An arginine on a short helical stretch is the most distinctive residue of this site on the His/Gly/Thr/Pro-type tRNA ligase C-terminal domain-containing protein from Cocleimonas. Serines flank it, and a second helix and several loops complete the surface. The binder is a 114-residue nanobody (VHH), numbered sequentially rather than by an antibody scheme. All structures and binding outcomes here are computational estimates, and none has been measured.

Target sequence: MYLSQSNIDELREKVEHGGGFQIALVPMQSETFLNVKLATDQLYQDLINEGLTVLVDDRKQKPQNKFEVIAFLKIHHRVVISSRSISAKVYEYKDLKTDEFEKIPQTSVVEFLKKRVFDAHNN

Starting nanobody: QVQLQESGGGLVQAGGSLRLSCAASGSLSSNYSMGWYRQAPGKQREFVAISLLEREYYAGSVKGRFTISRDNAKNTVYLQMNSLEPEDTAVYYCNVQLGDTQYWGQGTQVTVSA

Structure prediction before any mutation:
Amino acid sequence: MYLSQSNIDELREKVEHGGGFQIALVPMQSETFLNVKLATDQLYQDLINEGLTVLVDDRKQKPQNKFEVIAFLKIHHRVVISSRSISAKVYEYKDLKTDEFEKIPQTSVVEFLKKRVFDAHNN
Amino acid sequence: QVQLQESGGGLVQAGGSLRLSCAASGSLSSNYSMGWYRQAPGKQREFVAISLLEREYYAGSVKGRFTISRDNAKNTVYLQMNSLEPEDTAVYYCNVQLGDTQYWGQGTQVTVSA
């Protein structure tokens, strides 16, 4: 699901009633960088095809504003996509429960996220 | 700095084919995207095709007719353009995205006559 400003309060109500998102994707400057937009859209499709629930915050906003909404929606797995991270062939993952950060190779990110979501569900 | 050299443009009749090439040189890392944009007279520059993270992406208007390919050893990207239509007439620009920086070629003219 792609976030809009008009949906934030409605989505919070869904989270409080047991409906929410497992993963947040945060593209940086996707309105300017086509590579960021394309990589984000592809990762989104790959993740929903695996049955994961995913929120994309591609709004033209400062990073901290996007991170505040992700926290407001109680999403625990955050992935940042930037033109610099694409050049390094990685995505920047943060576990928002533990505050741990990892750079994950683009070739393994789907399997990495599946495992983290599965492990969190069973613990 | 990155320099881009396009080649392969020209005049072709509708239904014909052209192959564009773009060689990149200069201060390149191993991790950059390469692609093609085009600008028709009186229009904004538009995306055509990009090679990104070992995948190929196309604008809807060219999908199935154009094929992008990349030779990483030569830092070169190609655009095979088949079934050309008069609406494909434009200046075609090579683009490299490296980190937060975009580099552009000077462009090569493609003209498709009816």

Mutations are made in the binder, each round starting from the best design so far, called the working design.

## Round 1: Tyr57Ala and Asp100Gly

Tyr57 in CDR2 rests against target Leu38, and Asp100 in CDR3 forms a salt bridge with target Arg84. Together, Tyr57Ala and Asp100Gly are predicted to be highly detrimental to binding. The variant cannot be placed reliably on the target. Losing either the ring or the charge could be responsible.

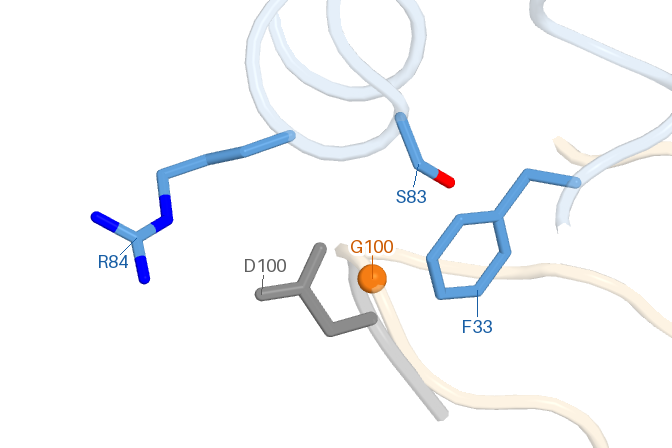
Asp100Gly near target Phe33, Ser83 and Arg84, with the old side chain gray, the new one orange and target residues blue. Here and below, any dashes link polar atoms that lie close in one sampled model; the description keeps to bonds found in a majority of the models.

## Round 2: Tyr57Asp and Asp100Ala

The same binder residues, facing target Leu38 and Arg84, now become aspartate and alanine. In the prediction, the change seems to hurt badly, and no dependable complex emerges. A carboxylate is a poor partner for leucine and alanine cannot pair with arginine, so either mutation may be at fault.

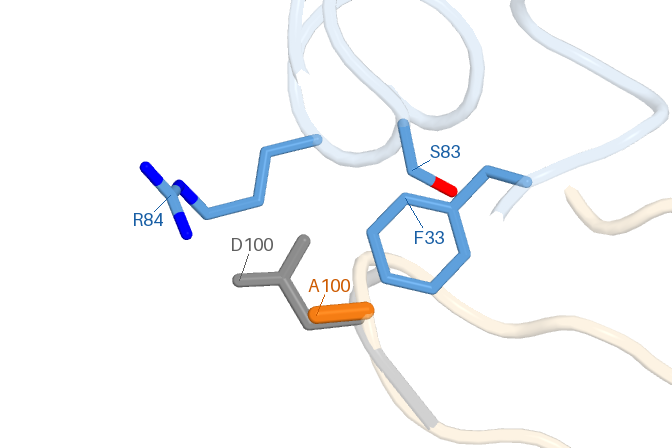
Asp100Ala, laid onto the earlier design's pose, with target Phe33, Ser83 and Arg84.

## Round 3: Tyr57Trp

Tyr57Trp alone enlarges the ring that lies on target Leu38. Set against the working design, the variant's predicted binding is far inferior, and its placement is uncertain. Aromatic character is evidently not enough, perhaps because the indole does not fit against this helix.

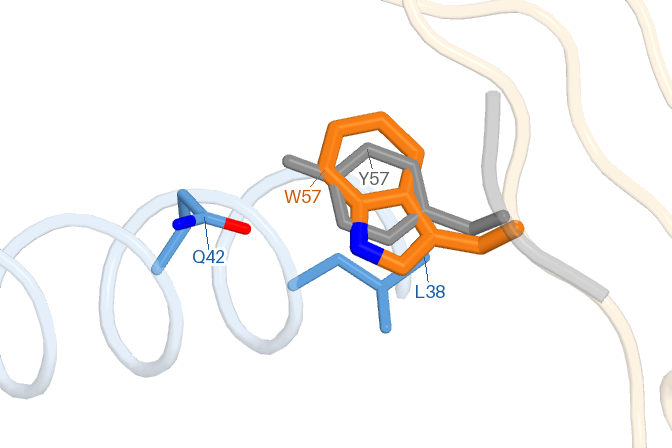
Tyr57Trp with target Leu38 and Gln42.

## Round 4: Arg55Lys and Asp100Ala

Arg55 in CDR2 packs against and hydrogen-bonds to target Gln42 and pairs with Asp46, while Asp100 pairs with target Arg84. Arg55Lys with Asp100Ala is computed to be strongly affinity-reducing, with no trustworthy binding mode. Lysine keeps the charge but lacks arginine's reach and hydrogen-bonding range, although the loss of Asp100 could suffice by itself.

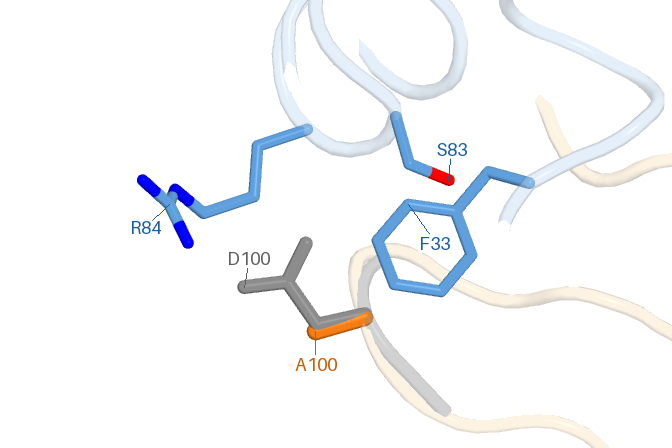
Asp100Ala, overlaid on the earlier design's pose, beside target Phe33, Ser83 and Arg84.

## Round 5: Leu53Lys

Leu53 in CDR2, here replaced by lysine, lies against target Ile86 and Gln106. Relative to the working design, Leu53Lys is predicted to disfavor complex formation sharply. No convincing arrangement is found, plausibly because a charge now occupies a nonpolar contact close to target Lys89.

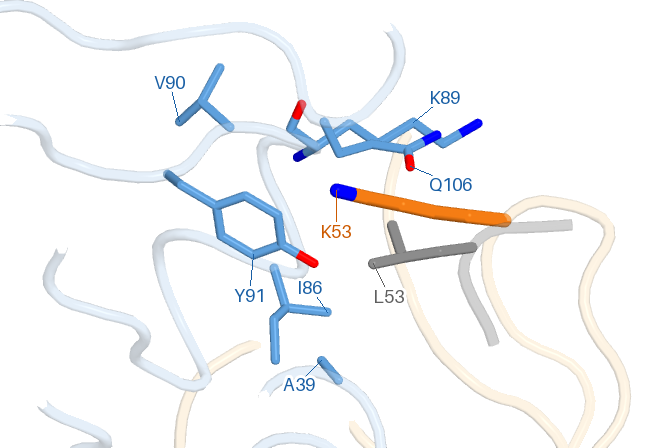
Leu53Lys, laid onto the earlier design's pose, with target Ala39, Ile86, Lys89, Tyr91 and Gln106.

## Round 6: Gln102Trp

Gln102 in CDR3 only grazes target Thr32 and Phe33. Applied to this binder, Gln102Trp is predicted to be very detrimental to binding, and the complex is left poorly defined. A light contact need not mean spare room, and tryptophan may crowd this target loop.

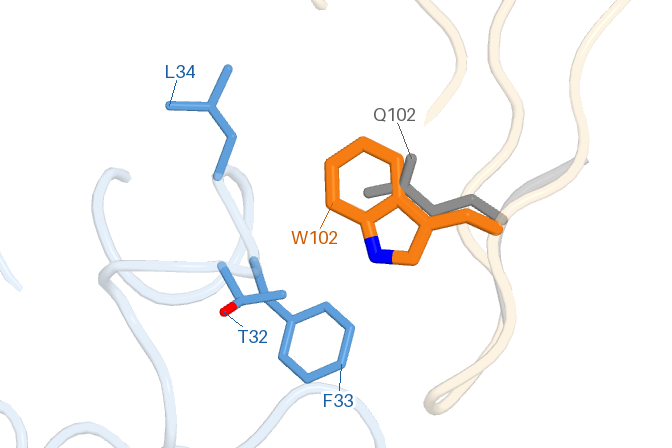
Gln102Trp with target Thr32, Phe33 and Leu34.

## Round 7: Glu54Tyr

Glu54 in CDR2 has no consistent contact with the target. As modelled, Glu54Tyr seems to hurt binding, and the variant has no reliable position on the target. The contacts do not explain this result.

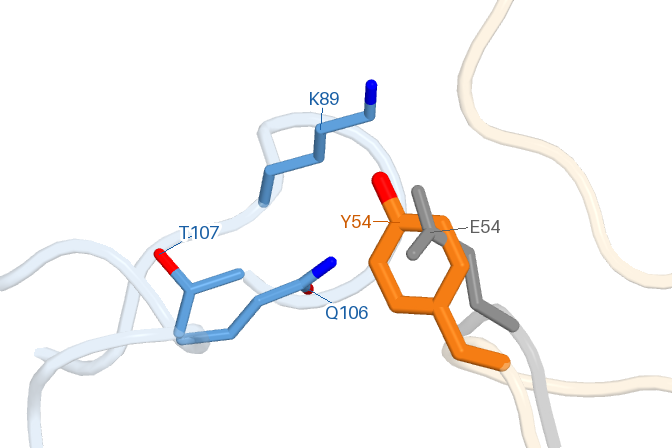
Glu54Tyr with target Lys89, Gln106 and Thr107.

## Round 8: Gln97Ile

Gln97 in CDR3 sits against target Phe33 and Asn35 and hydrogen-bonds to Ser83. Compared with the working design, Gln97Ile shows far superior predicted binding and is carried forward. Ile97 keeps the packing but gives up the hydrogen bond. Binder Gln102 now packs against Phe33 and hydrogen-bonds to the Thr32 backbone. A branched hydrocarbon probably suits the phenylalanine ring better than an amide does, and may help settle CDR3.

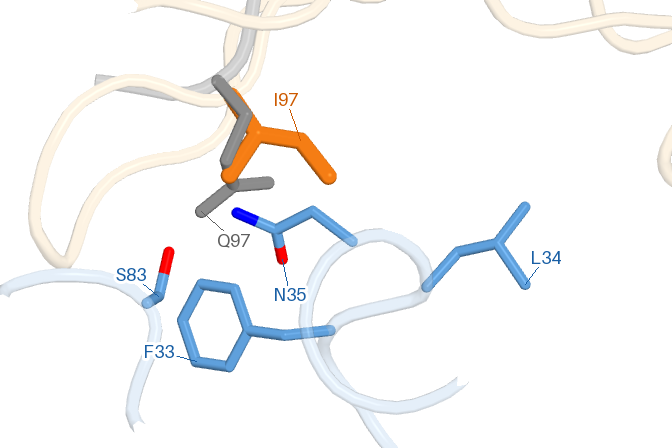
Gln97Ile with target Phe33, Leu34, Asn35 and Ser83.

## Round 9: Gly99Asp

Gly99 in CDR3 hydrogen-bonds through its backbone to target Ser83 and Ser87. Gly99Asp is computed to be roughly affinity-neutral and is not retained. Asp99 keeps those bonds and adds packing and a salt bridge with target Arg84. That arginine already has a partner in binder Asp100, so another carboxylate may only just repay the cost of shedding water.

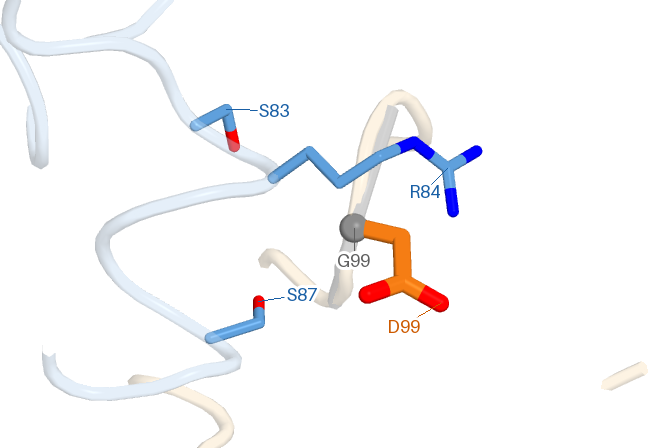
Gly99Asp with target Ser83, Arg84 and Ser87.

## Round 10: Tyr57Lys

Lysine replaces the binder tyrosine that covers target Leu38. Relative to the working design, Tyr57Lys is expected to disfavor complex formation. Lys57 leaves Leu38 for a salt bridge with target Asp41. Binder Asn31 shifts its hydrogen bond from the Ser87 backbone to that of Ile86, Leu52 replaces Leu53 against Ile86, and Ile50 meets target Leu34. The new ion pair apparently does not make up for the ring's fit.

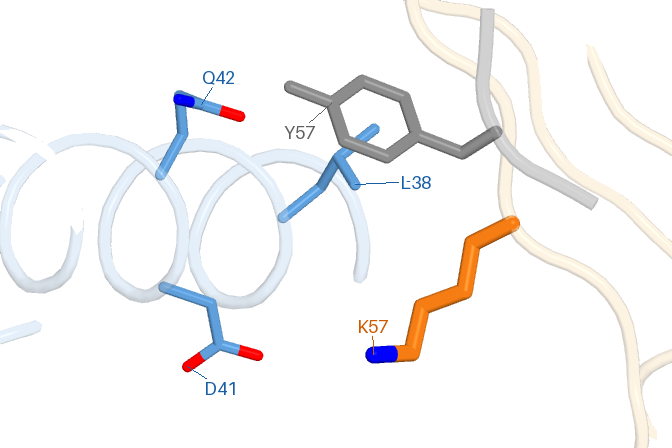
Tyr57Lys with target Leu38, Asp41 and Gln42.

## Round 11: Leu52His

Leu52 in CDR2 is in contact with target Asn35. Leu52His is predicted to be severely detrimental to binding, and no credible complex is obtained. The rigid, polar ring may fit poorly in a space bordered by target Leu38, Ala39 and Ile86.

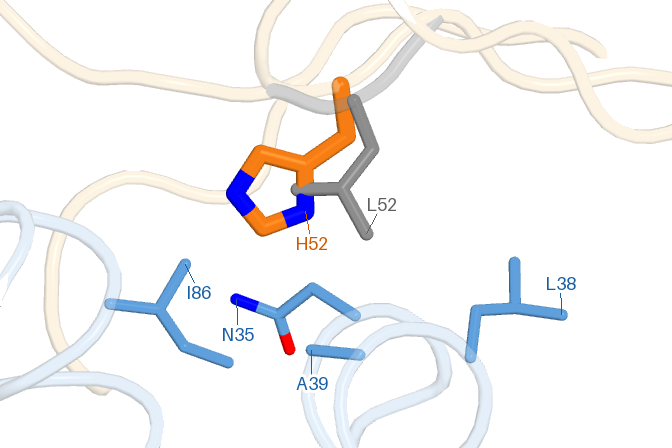
Leu52His, laid onto the earlier design's pose, with target Asn35, Leu38, Ala39 and Ile86.

## Round 12: Leu52Val

The same leucine, against target Asn35, is now shortened to valine. Leu52Val seems to help predicted binding and joins the working design. Val52 still touches Asn35, and binder Ile50 gains packing against target Leu34, although the Asn31 backbone loses its hydrogen bond to target Ser87. Together with the histidine result, this suggests a tight space that favors a small nonpolar side chain.

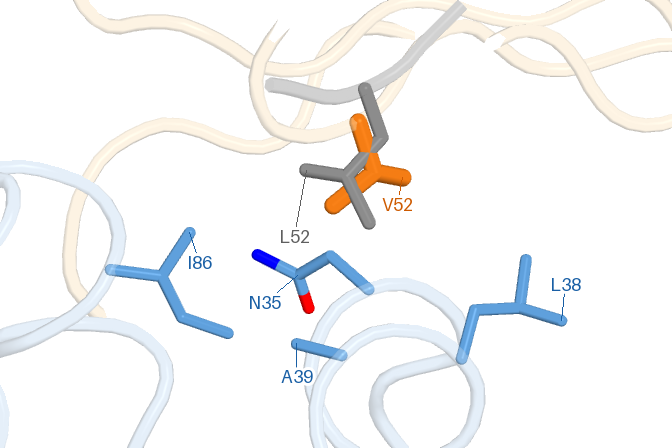
Leu52Val with target Asn35, Leu38, Ala39 and Ile86.

## Round 13: Gly99Arg and Asp100Lys

The Gly99 backbone bonds to target Ser83 and Ser87, and Asp100 pairs with Arg84. Set against the working design, the Gly99Arg and Asp100Lys variant has far inferior predicted binding and cannot be positioned with any certainty. Repulsion from Arg84 and loss of the salt bridge are likely causes, though the two mutations are not separated.

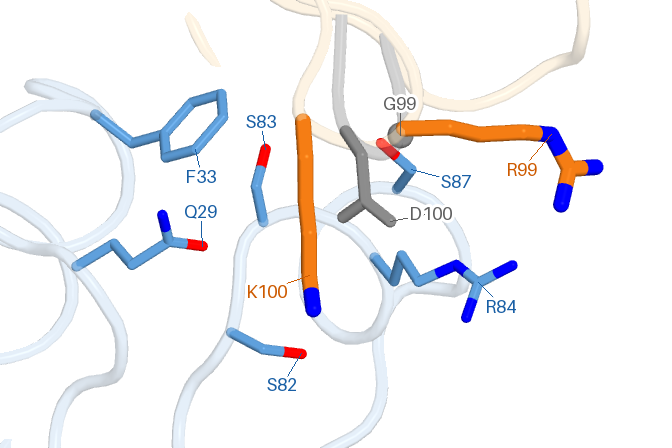
Gly99Arg and Asp100Lys, laid onto the earlier design's pose, with target Phe33, Ser83, Arg84 and Ser87.

## Round 14: Ile50Leu and Leu53Ile

In CDR2, Ile50 touches target Leu34, and Leu53 touches Ile86 and Gln106. Exchanging each for its isomer is computed to be strongly affinity-reducing. Yet Ile53 keeps the same partners, Leu50 extends to target Asn35 and Leu38, and framework Phe47 also reaches Leu38. These contacts do not account for the loss. Altered branching may strain the fit at either position.

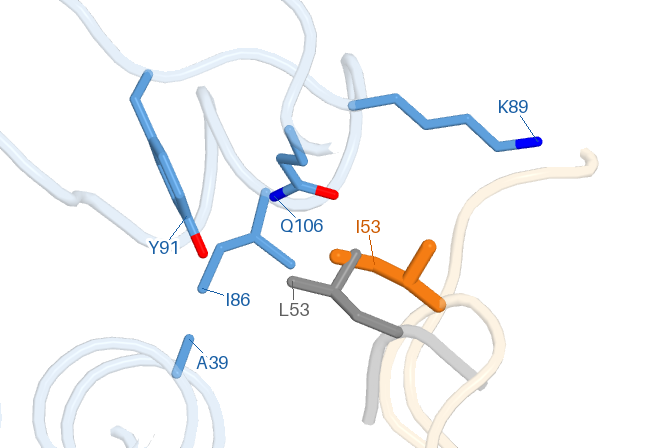
Leu53Ile with target Ala39, Ile86, Lys89, Tyr91 and Gln106.

## Round 15: Ile97Gln

Ile97, which lies against target Phe33 and Asn35, reverts to glutamine, this time with Val52 present. Relative to the working design, Ile97Gln is predicted to disfavor complex formation, so isoleucine stays. The hydrogen bond to target Ser83 returns, but binder Gln102 loses its hold on Thr32 and Phe33. This mirrors round 8 and suggests that nonpolar packing here, with the Gln102 contacts that accompany it, outweighs the hydrogen bond.

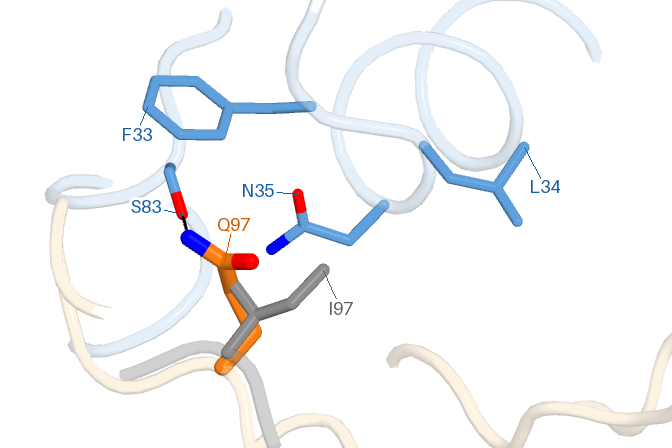
Ile97Gln with target Phe33, Leu34, Asn35 and Ser83.

## Round 16: Asn31Glu and Gly99Leu

Asn31 in CDR1 touches target Ser87 and Lys89 and hydrogen-bonds to the Ser87 backbone, while the Gly99 backbone bonds to Ser83 and Ser87. Applied together, Asn31Glu and Gly99Leu are predicted to be beneficial for binding, and both are kept. Glu31 retains the packing, forms a salt bridge with Lys89 and bonds through its own backbone to Ser87, including to that residue's backbone. Leu99 preserves the backbone bonds and adds packing against Arg84 and Ser87. Charge pairing and added nonpolar contact may both contribute, but neither mutation is tested alone.

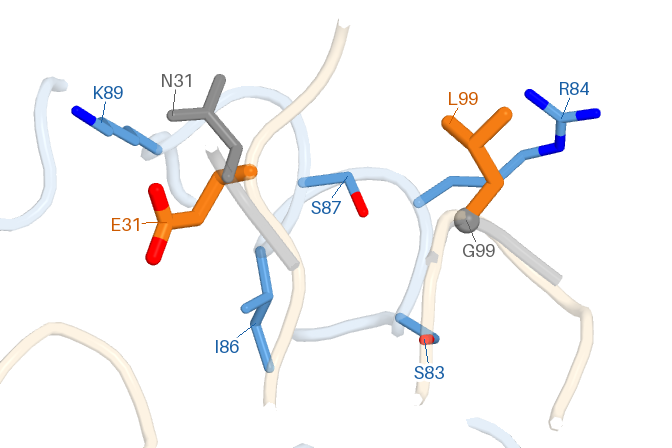
Asn31Glu and Gly99Leu with target Ser83, Arg84, Ile86, Ser87 and Lys89.

## The final design

The best design overall carries Asn31Glu, Leu52Val, Gln97Ile and Gly99Leu. It is predicted to bind far better than the starting nanobody, with a confidently modelled interface.

Final nanobody: QVQLQESGGGLVQAGGSLRLSCAASGSLSSEYSMGWYRQAPGKQREFVAISVLEREYYAGSVKGRFTISRDNAKNTVYLQMNSLEPEDTAVYYCNVILLDTQYWGQGTQVTVSA

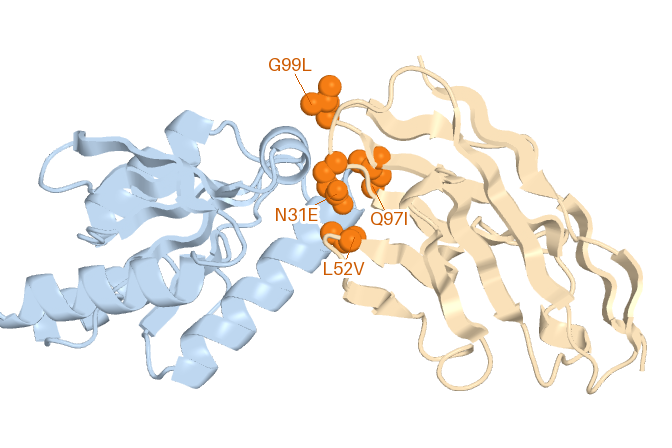
The whole final complex, with the target pale blue, the binder pale orange and side chains that differ from the start as orange spheres.

## What the target wants

Around target Phe33 and the neighboring helix, the predictions favor closely fitted, largely nonpolar binder side chains: isoleucine at 97 against Phe33 and Asn35, a small valine at 52 against Asn35, and tyrosine at 57 against Leu38. Binder Phe47 and Ile50 cover target Leu34, Leu53 meets Ile86 and Gln106, and Gln102 holds the Thr32 and Phe33 loop. Arg55 still packs against target Gln42, though its initial salt bridge is absent from the final model.

Around target Arg84 and Lys89, the predictions favor acidic partners, Asp100 and Glu31 respectively, with Leu99 packing alongside and the backbones of binder residues 31 and 99 bonding to the serines. These preferences are less certain, because they rest on paired mutations.

The predictions disfavor tryptophan at binder positions 57 and 102, lysine at 53 and 57, histidine at 52, tyrosine at 54 and glutamine at 97. They also disfavor the combined isomer swap at 50 and 53 and every variant lacking Asp100, including the one that sets positive charges against Arg84. An extra salt bridge alone brings no predicted gain at 57 or 99, so fit appears to matter more than added polar contacts.